# Shaping an antibody against FeoA

A lone tyrosine, on a strand beside a methionine-bearing helix, marks this site on the target, the ferrous iron uptake protein FeoA from Eubacteriales. The binder is an antibody Fv. Every structure and outcome here is computed, with no measured affinity behind it.

Target: MKTLKDVKPGQSAVVDKVLVTGTAKGRLMAMGVLKGATIGVVKVAPLGDPIEVQIKGYNLSFRKSEAEQIMVL

Starting design: VH: EVQLVQSGAEVKKPGSSVKVSCKASGGSSENLMDSWVRQAPGQGLEWMGAIFPNYGVPNYAQKFQGRVTITADESTSTAYMELSSLRSEDTAVYYCARSVDNPHVLDYWGQGTLVTVSS VL: NFMLTQPHSVSESPGKTVTISCTRSSGSITDSYVQWYQQRPGSAPTTVIYESNKRPSGVPDRFSGSIDSSSNSASLTISGLKTEDEADYYCQSFDTESIAAIFGGGTKLTVL

Numbering is sequential along each chain. Binder residues carry VH or VL, and unmarked residues are the target's. Each candidate is compared with the reference, the best design so far.

## 1. VH Phe52

VH Phe52, in CDR-H2, rests against Met29, Ala30 and Leu34. Does valine in its place help or hurt? It hurts predicted binding. Valine reaches only Met29, probably too small for this hydrophobic patch. VH Asn31 also loses Leu34 and its hydrogen bond to Lys35, while VH Leu32 gains Leu34.

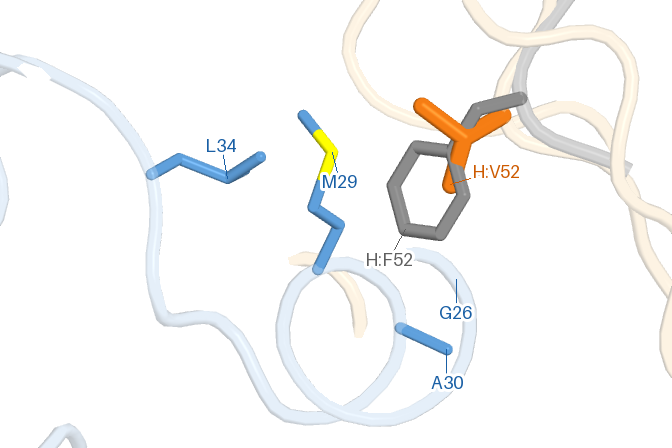
Valine (orange) in place of VH Phe52 (gray), with target Met29, Ala30 and Leu34 (blue). In every panel, a dashed line is a polar contact in that particular model; the text counts only contacts that most of the models share.

## 2. VL Thr30

VL Thr30, in CDR-L1, grazes Gly57 and Asn59. With valine in its place, how does the candidate compare? It is predicted to bind comparably. Valine skims Gly57, suggesting the hydroxyl matters little.

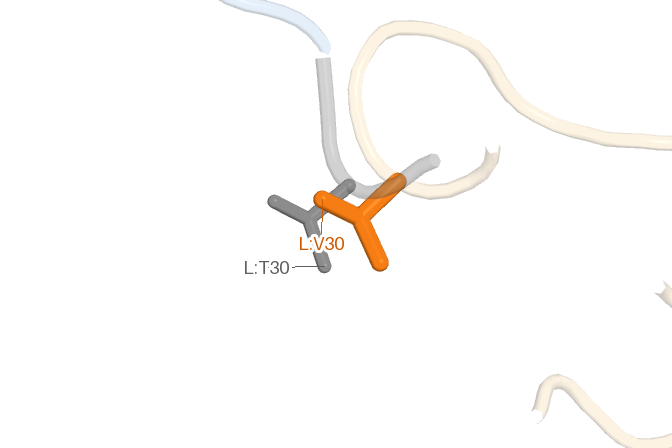
Valine in place of VL Thr30.

## 3. VH Phe52 and Val57

What does tryptophan in place of VH Phe52, on the hydrophobic patch, do alongside histidine in place of VH Val57, which touches Gly26? The pair severely impairs modelled binding. Neither side chain can be placed reliably; crowding is plausible, but the two effects cannot be separated.

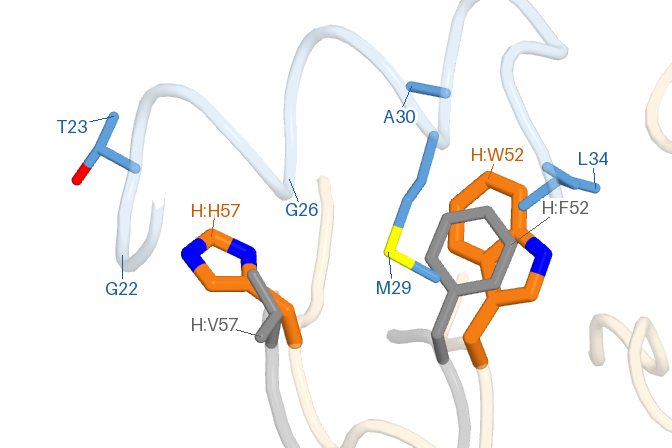
Tryptophan and histidine in place of VH Phe52 and Val57, near target Gly26, Met29, Ala30 and Leu34.

## 4. VL Asp31

VL Asp31 hydrogen-bonds to Asn59, backbone to backbone. Does binding survive leucine in its place? Yes, intact, by prediction. Leucine merely brushes Tyr58, so that bond seems dispensable.

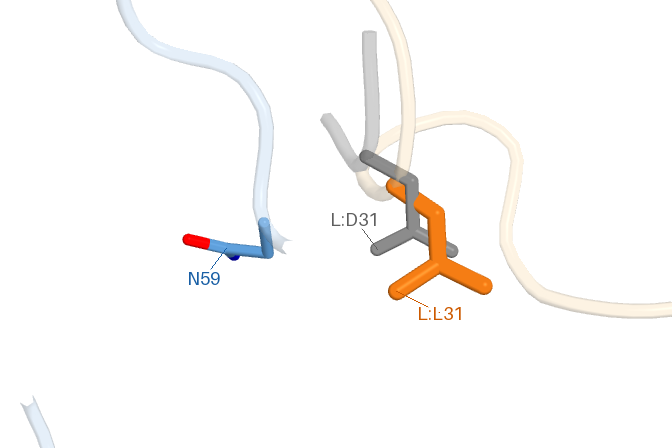
Leucine in place of VL Asp31, beside Asn59.

## 5. VL Tyr33 and Thr96

VL Tyr33 lies against Lys56, Gly57 and Tyr58, and VL Thr96, in CDR-L3, against Leu60. Is binding preserved with phenylalanine and isoleucine, respectively, in their places? It is preserved and improved in the prediction, and this candidate becomes the reference.

Phenylalanine keeps the same partners, isoleucine adds Met31, and VH Asn59 gains a hydrogen bond to the Gly26 backbone. Fuller hydrophobic contact may explain the gain, though neither mutation is tested alone.

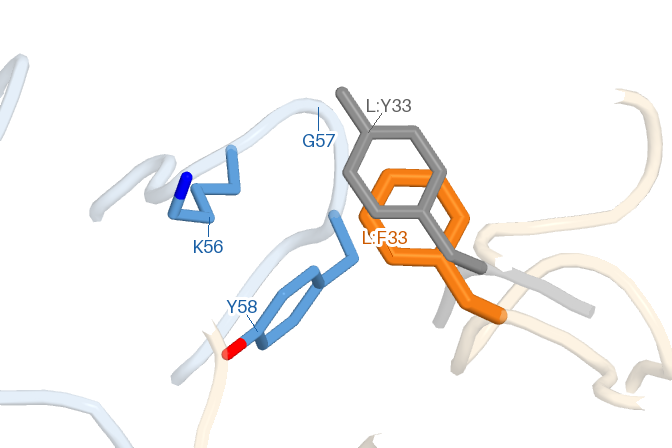
Phenylalanine in place of VL Tyr33, with Lys56, Gly57 and Tyr58.

## 6. VL Asp31

VL Asp31 now only skims Tyr58 and Asn59. Does serine in its place help or hurt? Neither, as computed. Serine makes the same faint contacts, so the negative charge appears unnecessary.

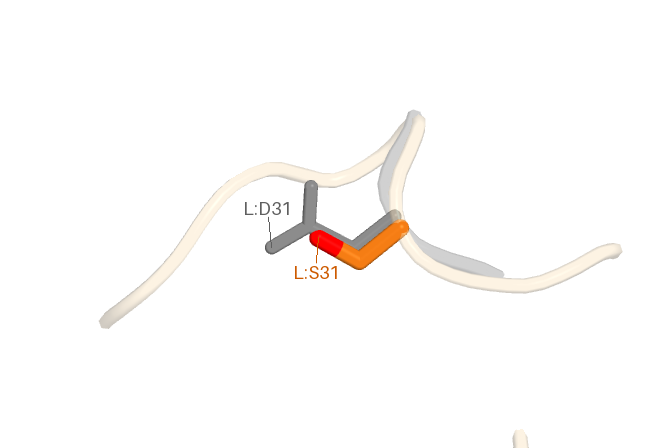
Serine in place of VL Asp31.

## 7. VH Leu32

VH Leu32, in CDR-H1, has no lasting contact with the target. How does asparagine in its place compare? It is predicted to bind better and is carried forward. Asparagine also stays clear of the target, so contacts do not explain the gain.

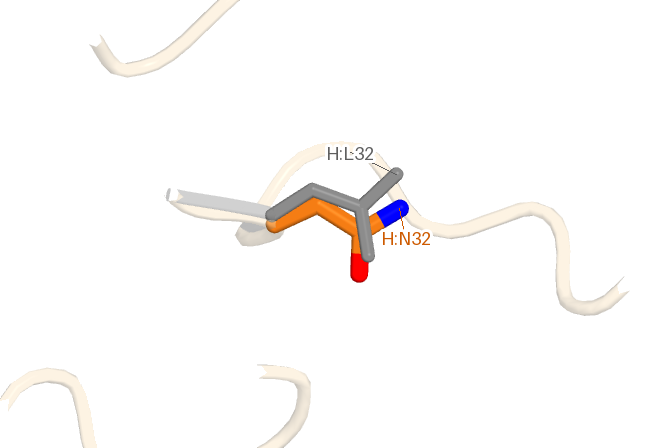
Asparagine in place of VH Leu32.

## 8. VH Phe52 and VL Asp31

VH Phe52 covers Met29, Ala30 and Leu34, while VL Asp31 grazes Tyr58. What do tyrosine and threonine, respectively, do in their places? They greatly impair predicted binding.

Tyrosine hydrogen-bonds to the Met29 backbone but loses Ala30, and VH Val57 and VH Asn59 let go of Gly26. Threonine still grazes Tyr58. The tyrosine hydroxyl may displace CDR-H2, although threonine could share the blame.

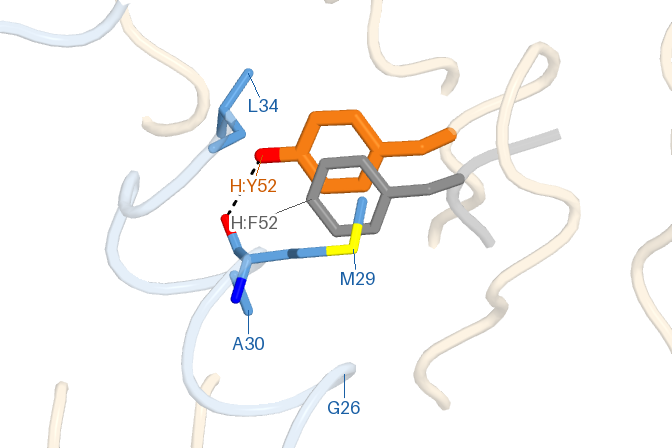
Tyrosine in place of VH Phe52, with Gly26, Met29, Ala30 and Leu34.

## 9. VH His104 and VL Phe94

VH His104, in CDR-H3, hydrogen-bonds to the Ala30 backbone and leans on Tyr58; VL Phe94, in CDR-L3, brushes Ala30. Does binding survive valine and leucine, respectively, in their places? No, it weakens sharply in the model.

Valine cannot make that bond and scarcely reaches either partner, while leucine still brushes Ala30. VH Pro103 gains Ala30, but VH Asp101 loses its salt bridge with Lys56, and VH Asn59 its packing against Gly26. Either mutation could be responsible.

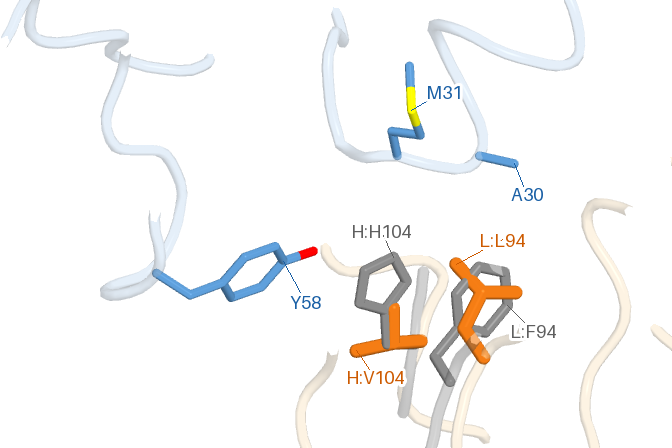
Valine in place of VH His104 and leucine in place of VL Phe94, with Ala30, Met31 and Tyr58.

## 10. VL Ser32

VL Ser32, in CDR-L1, has no consistent target partner in the reference. Is binding preserved with asparagine in its place? Yes, and it is predicted to improve, so the mutation joins the reference. Asparagine settles against Tyr58, probably thanks to its longer reach.

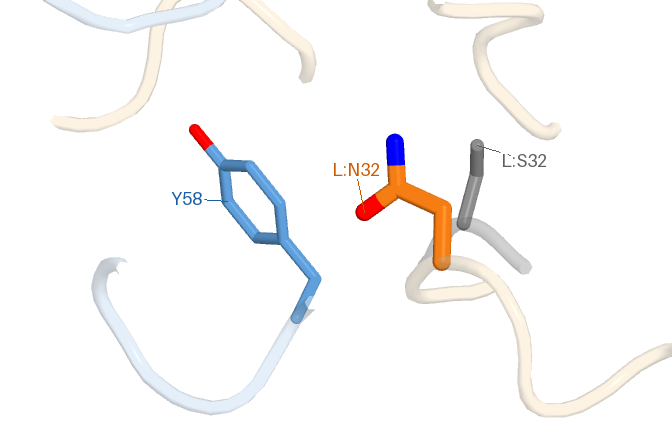
Asparagine in place of VL Ser32, beside Tyr58.

## 11. VL Glu51 and Phe94

VL Glu51, in CDR-L2, lightly touches Lys56, as VL Phe94 does Ala30. Do glutamine and tryptophan, respectively, help or hurt in their places? Together they hurt computed binding. Both contacts stay faint, and VH His104 gains Met31. Lost charge near the lysine or extra ring bulk could be the cost; the contacts do not decide.

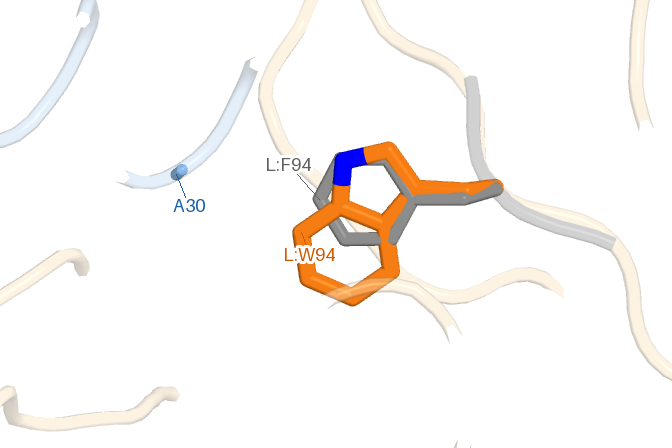
Tryptophan in place of VL Phe94, near Ala30.

## 12. VL Asp31

With isoleucine in place of VL Asp31, which skims Tyr58 and Asn59, how does the candidate compare? It is expected to bind worse. Isoleucine only brushes Tyr58. Since earlier references tolerate leucine and serine, branching near the backbone may suit this loop poorly.

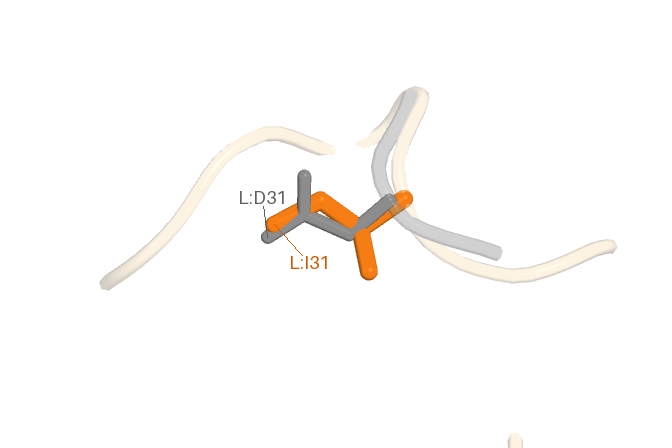
Isoleucine in place of VL Asp31.

## 13. VH Tyr55

VH Tyr55, in CDR-H2, rests on Met29. What does glutamine do in its place? It leaves predicted binding about unchanged, and the reference keeps tyrosine. Glutamine retains Met29 and both touches and hydrogen-bonds to Lys25, perhaps offsetting the lost ring.

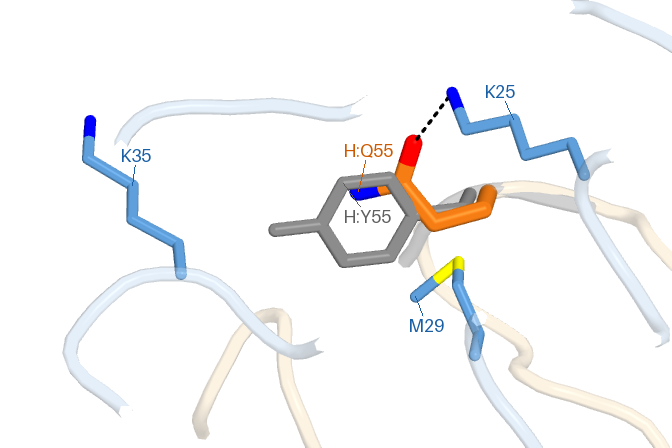
Glutamine in place of VH Tyr55, with Lys25, Met29 and Lys35.

## 14. VH His104

Does binding survive tryptophan in place of VH His104, which engages the Ala30 backbone and Tyr58? No, modelled binding falls steeply. Tryptophan keeps both interactions, so contacts alone offer no explanation; its larger ring may strain the fit.

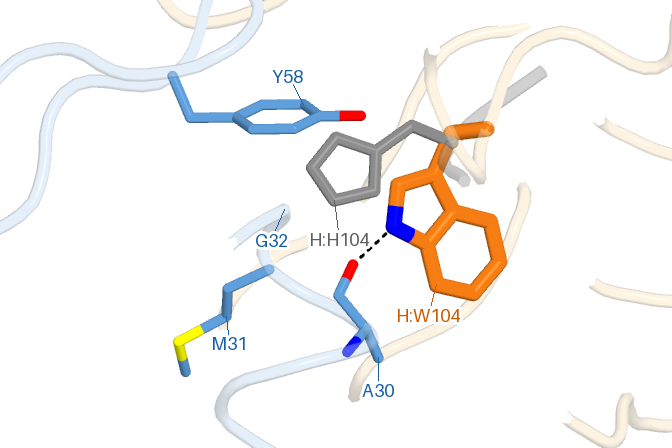
Tryptophan in place of VH His104, with Ala30, Met31, Gly32 and Tyr58.

## 15. VH His104

Is binding preserved with glutamate in place of VH His104, next to the same Ala30 and Tyr58? No, it is predicted to be greatly reduced. Glutamate's position is uncertain, but a carboxylate has no hydrogen to donate to a backbone carbonyl and may be costly to bury.

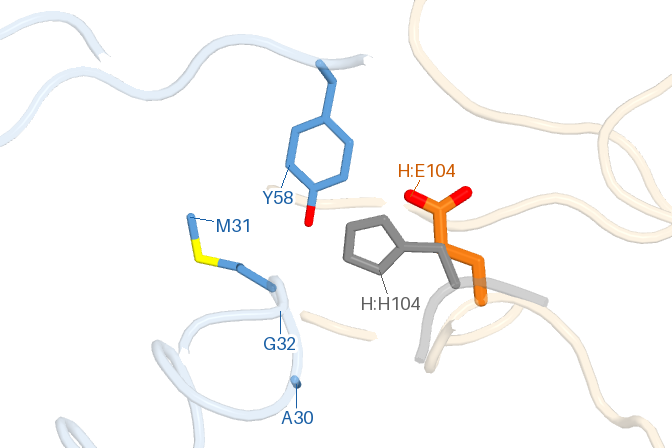
Glutamate in place of VH His104, with Ala30, Met31, Gly32 and Tyr58.

## 16. VL Phe94

VL Phe94 just grazes Ala30. Does leucine in its place, on its own, help or hurt? It hurts predicted binding severely. Leucine makes no stable target contact, and VH Val57 and VH Asn59 lose Gly26, though VH Pro103 gains Gly32. The ring may brace neighbouring loops. This mutation could also account for candidate 9, leaving valine's share there unknown.

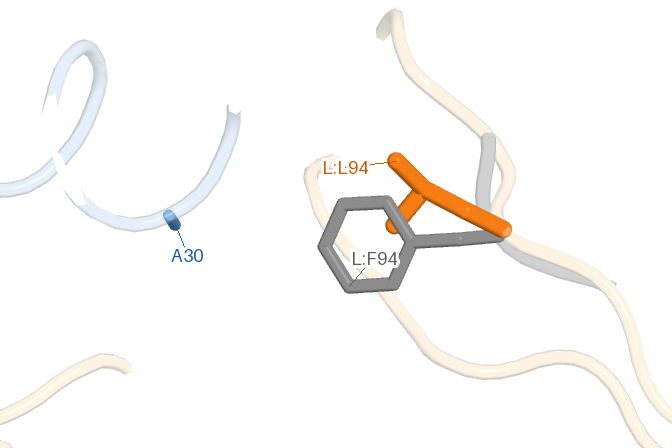
Leucine in place of VL Phe94, near Ala30.

## What this target wants

Candidate 10 is the best overall, with a confidently modelled interface and far better predicted binding than the start. It carries VH Asn32, VL Asn32, VL Phe33 and VL Ile96.

Final design: VH: EVQLVQSGAEVKKPGSSVKVSCKASGGSSENNMDSWVRQAPGQGLEWMGAIFPNYGVPNYAQKFQGRVTITADESTSTAYMELSSLRSEDTAVYYCARSVDNPHVLDYWGQGTLVTVSS VL: NFMLTQPHSVSESPGKTVTISCTRSSGSITDNFVQWYQQRPGSAPTTVIYESNKRPSGVPDRFSGSIDSSSNSASLTISGLKTEDEADYYCQSFDIESIAAIFGGGTKLTVL

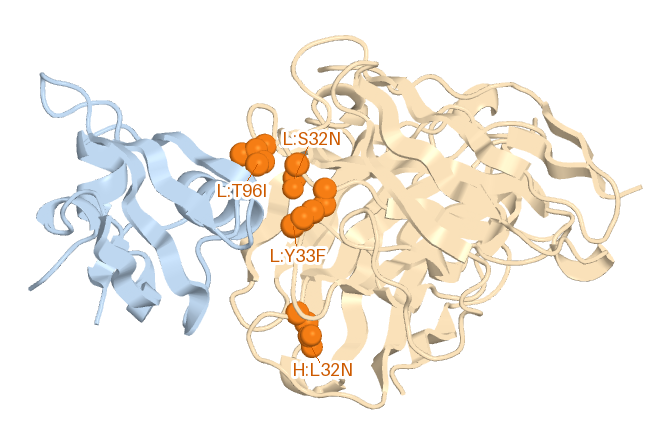
The final complex, with the target pale blue, the binder pale orange and the mutated side chains as orange spheres.

Along the helix, the predictions favor phenylalanine at VH 52 over Met29, Ala30 and nearby Leu34, with VH Val57 and VH Asn59 against Gly26. They favor histidine at VH 104, a compact hydrogen-bonding ring linking Ala30 and Tyr58, and the best design retains acidic VH Asp101 opposite Lys56.

Around Tyr58 and Leu60, they favor asparagine at VL 32 and the hydrophobic pair VL Phe33 and VL Ile96. VL Phe94 and VH Asn32 are preferred despite little or no target contact.

VL 30, VL 31 and VH 55 allow some variation. The predictions argue against isoleucine at VL 31, resizing the rings at VH 52 or VL 94, and a bulky or acidic side chain at VH 104.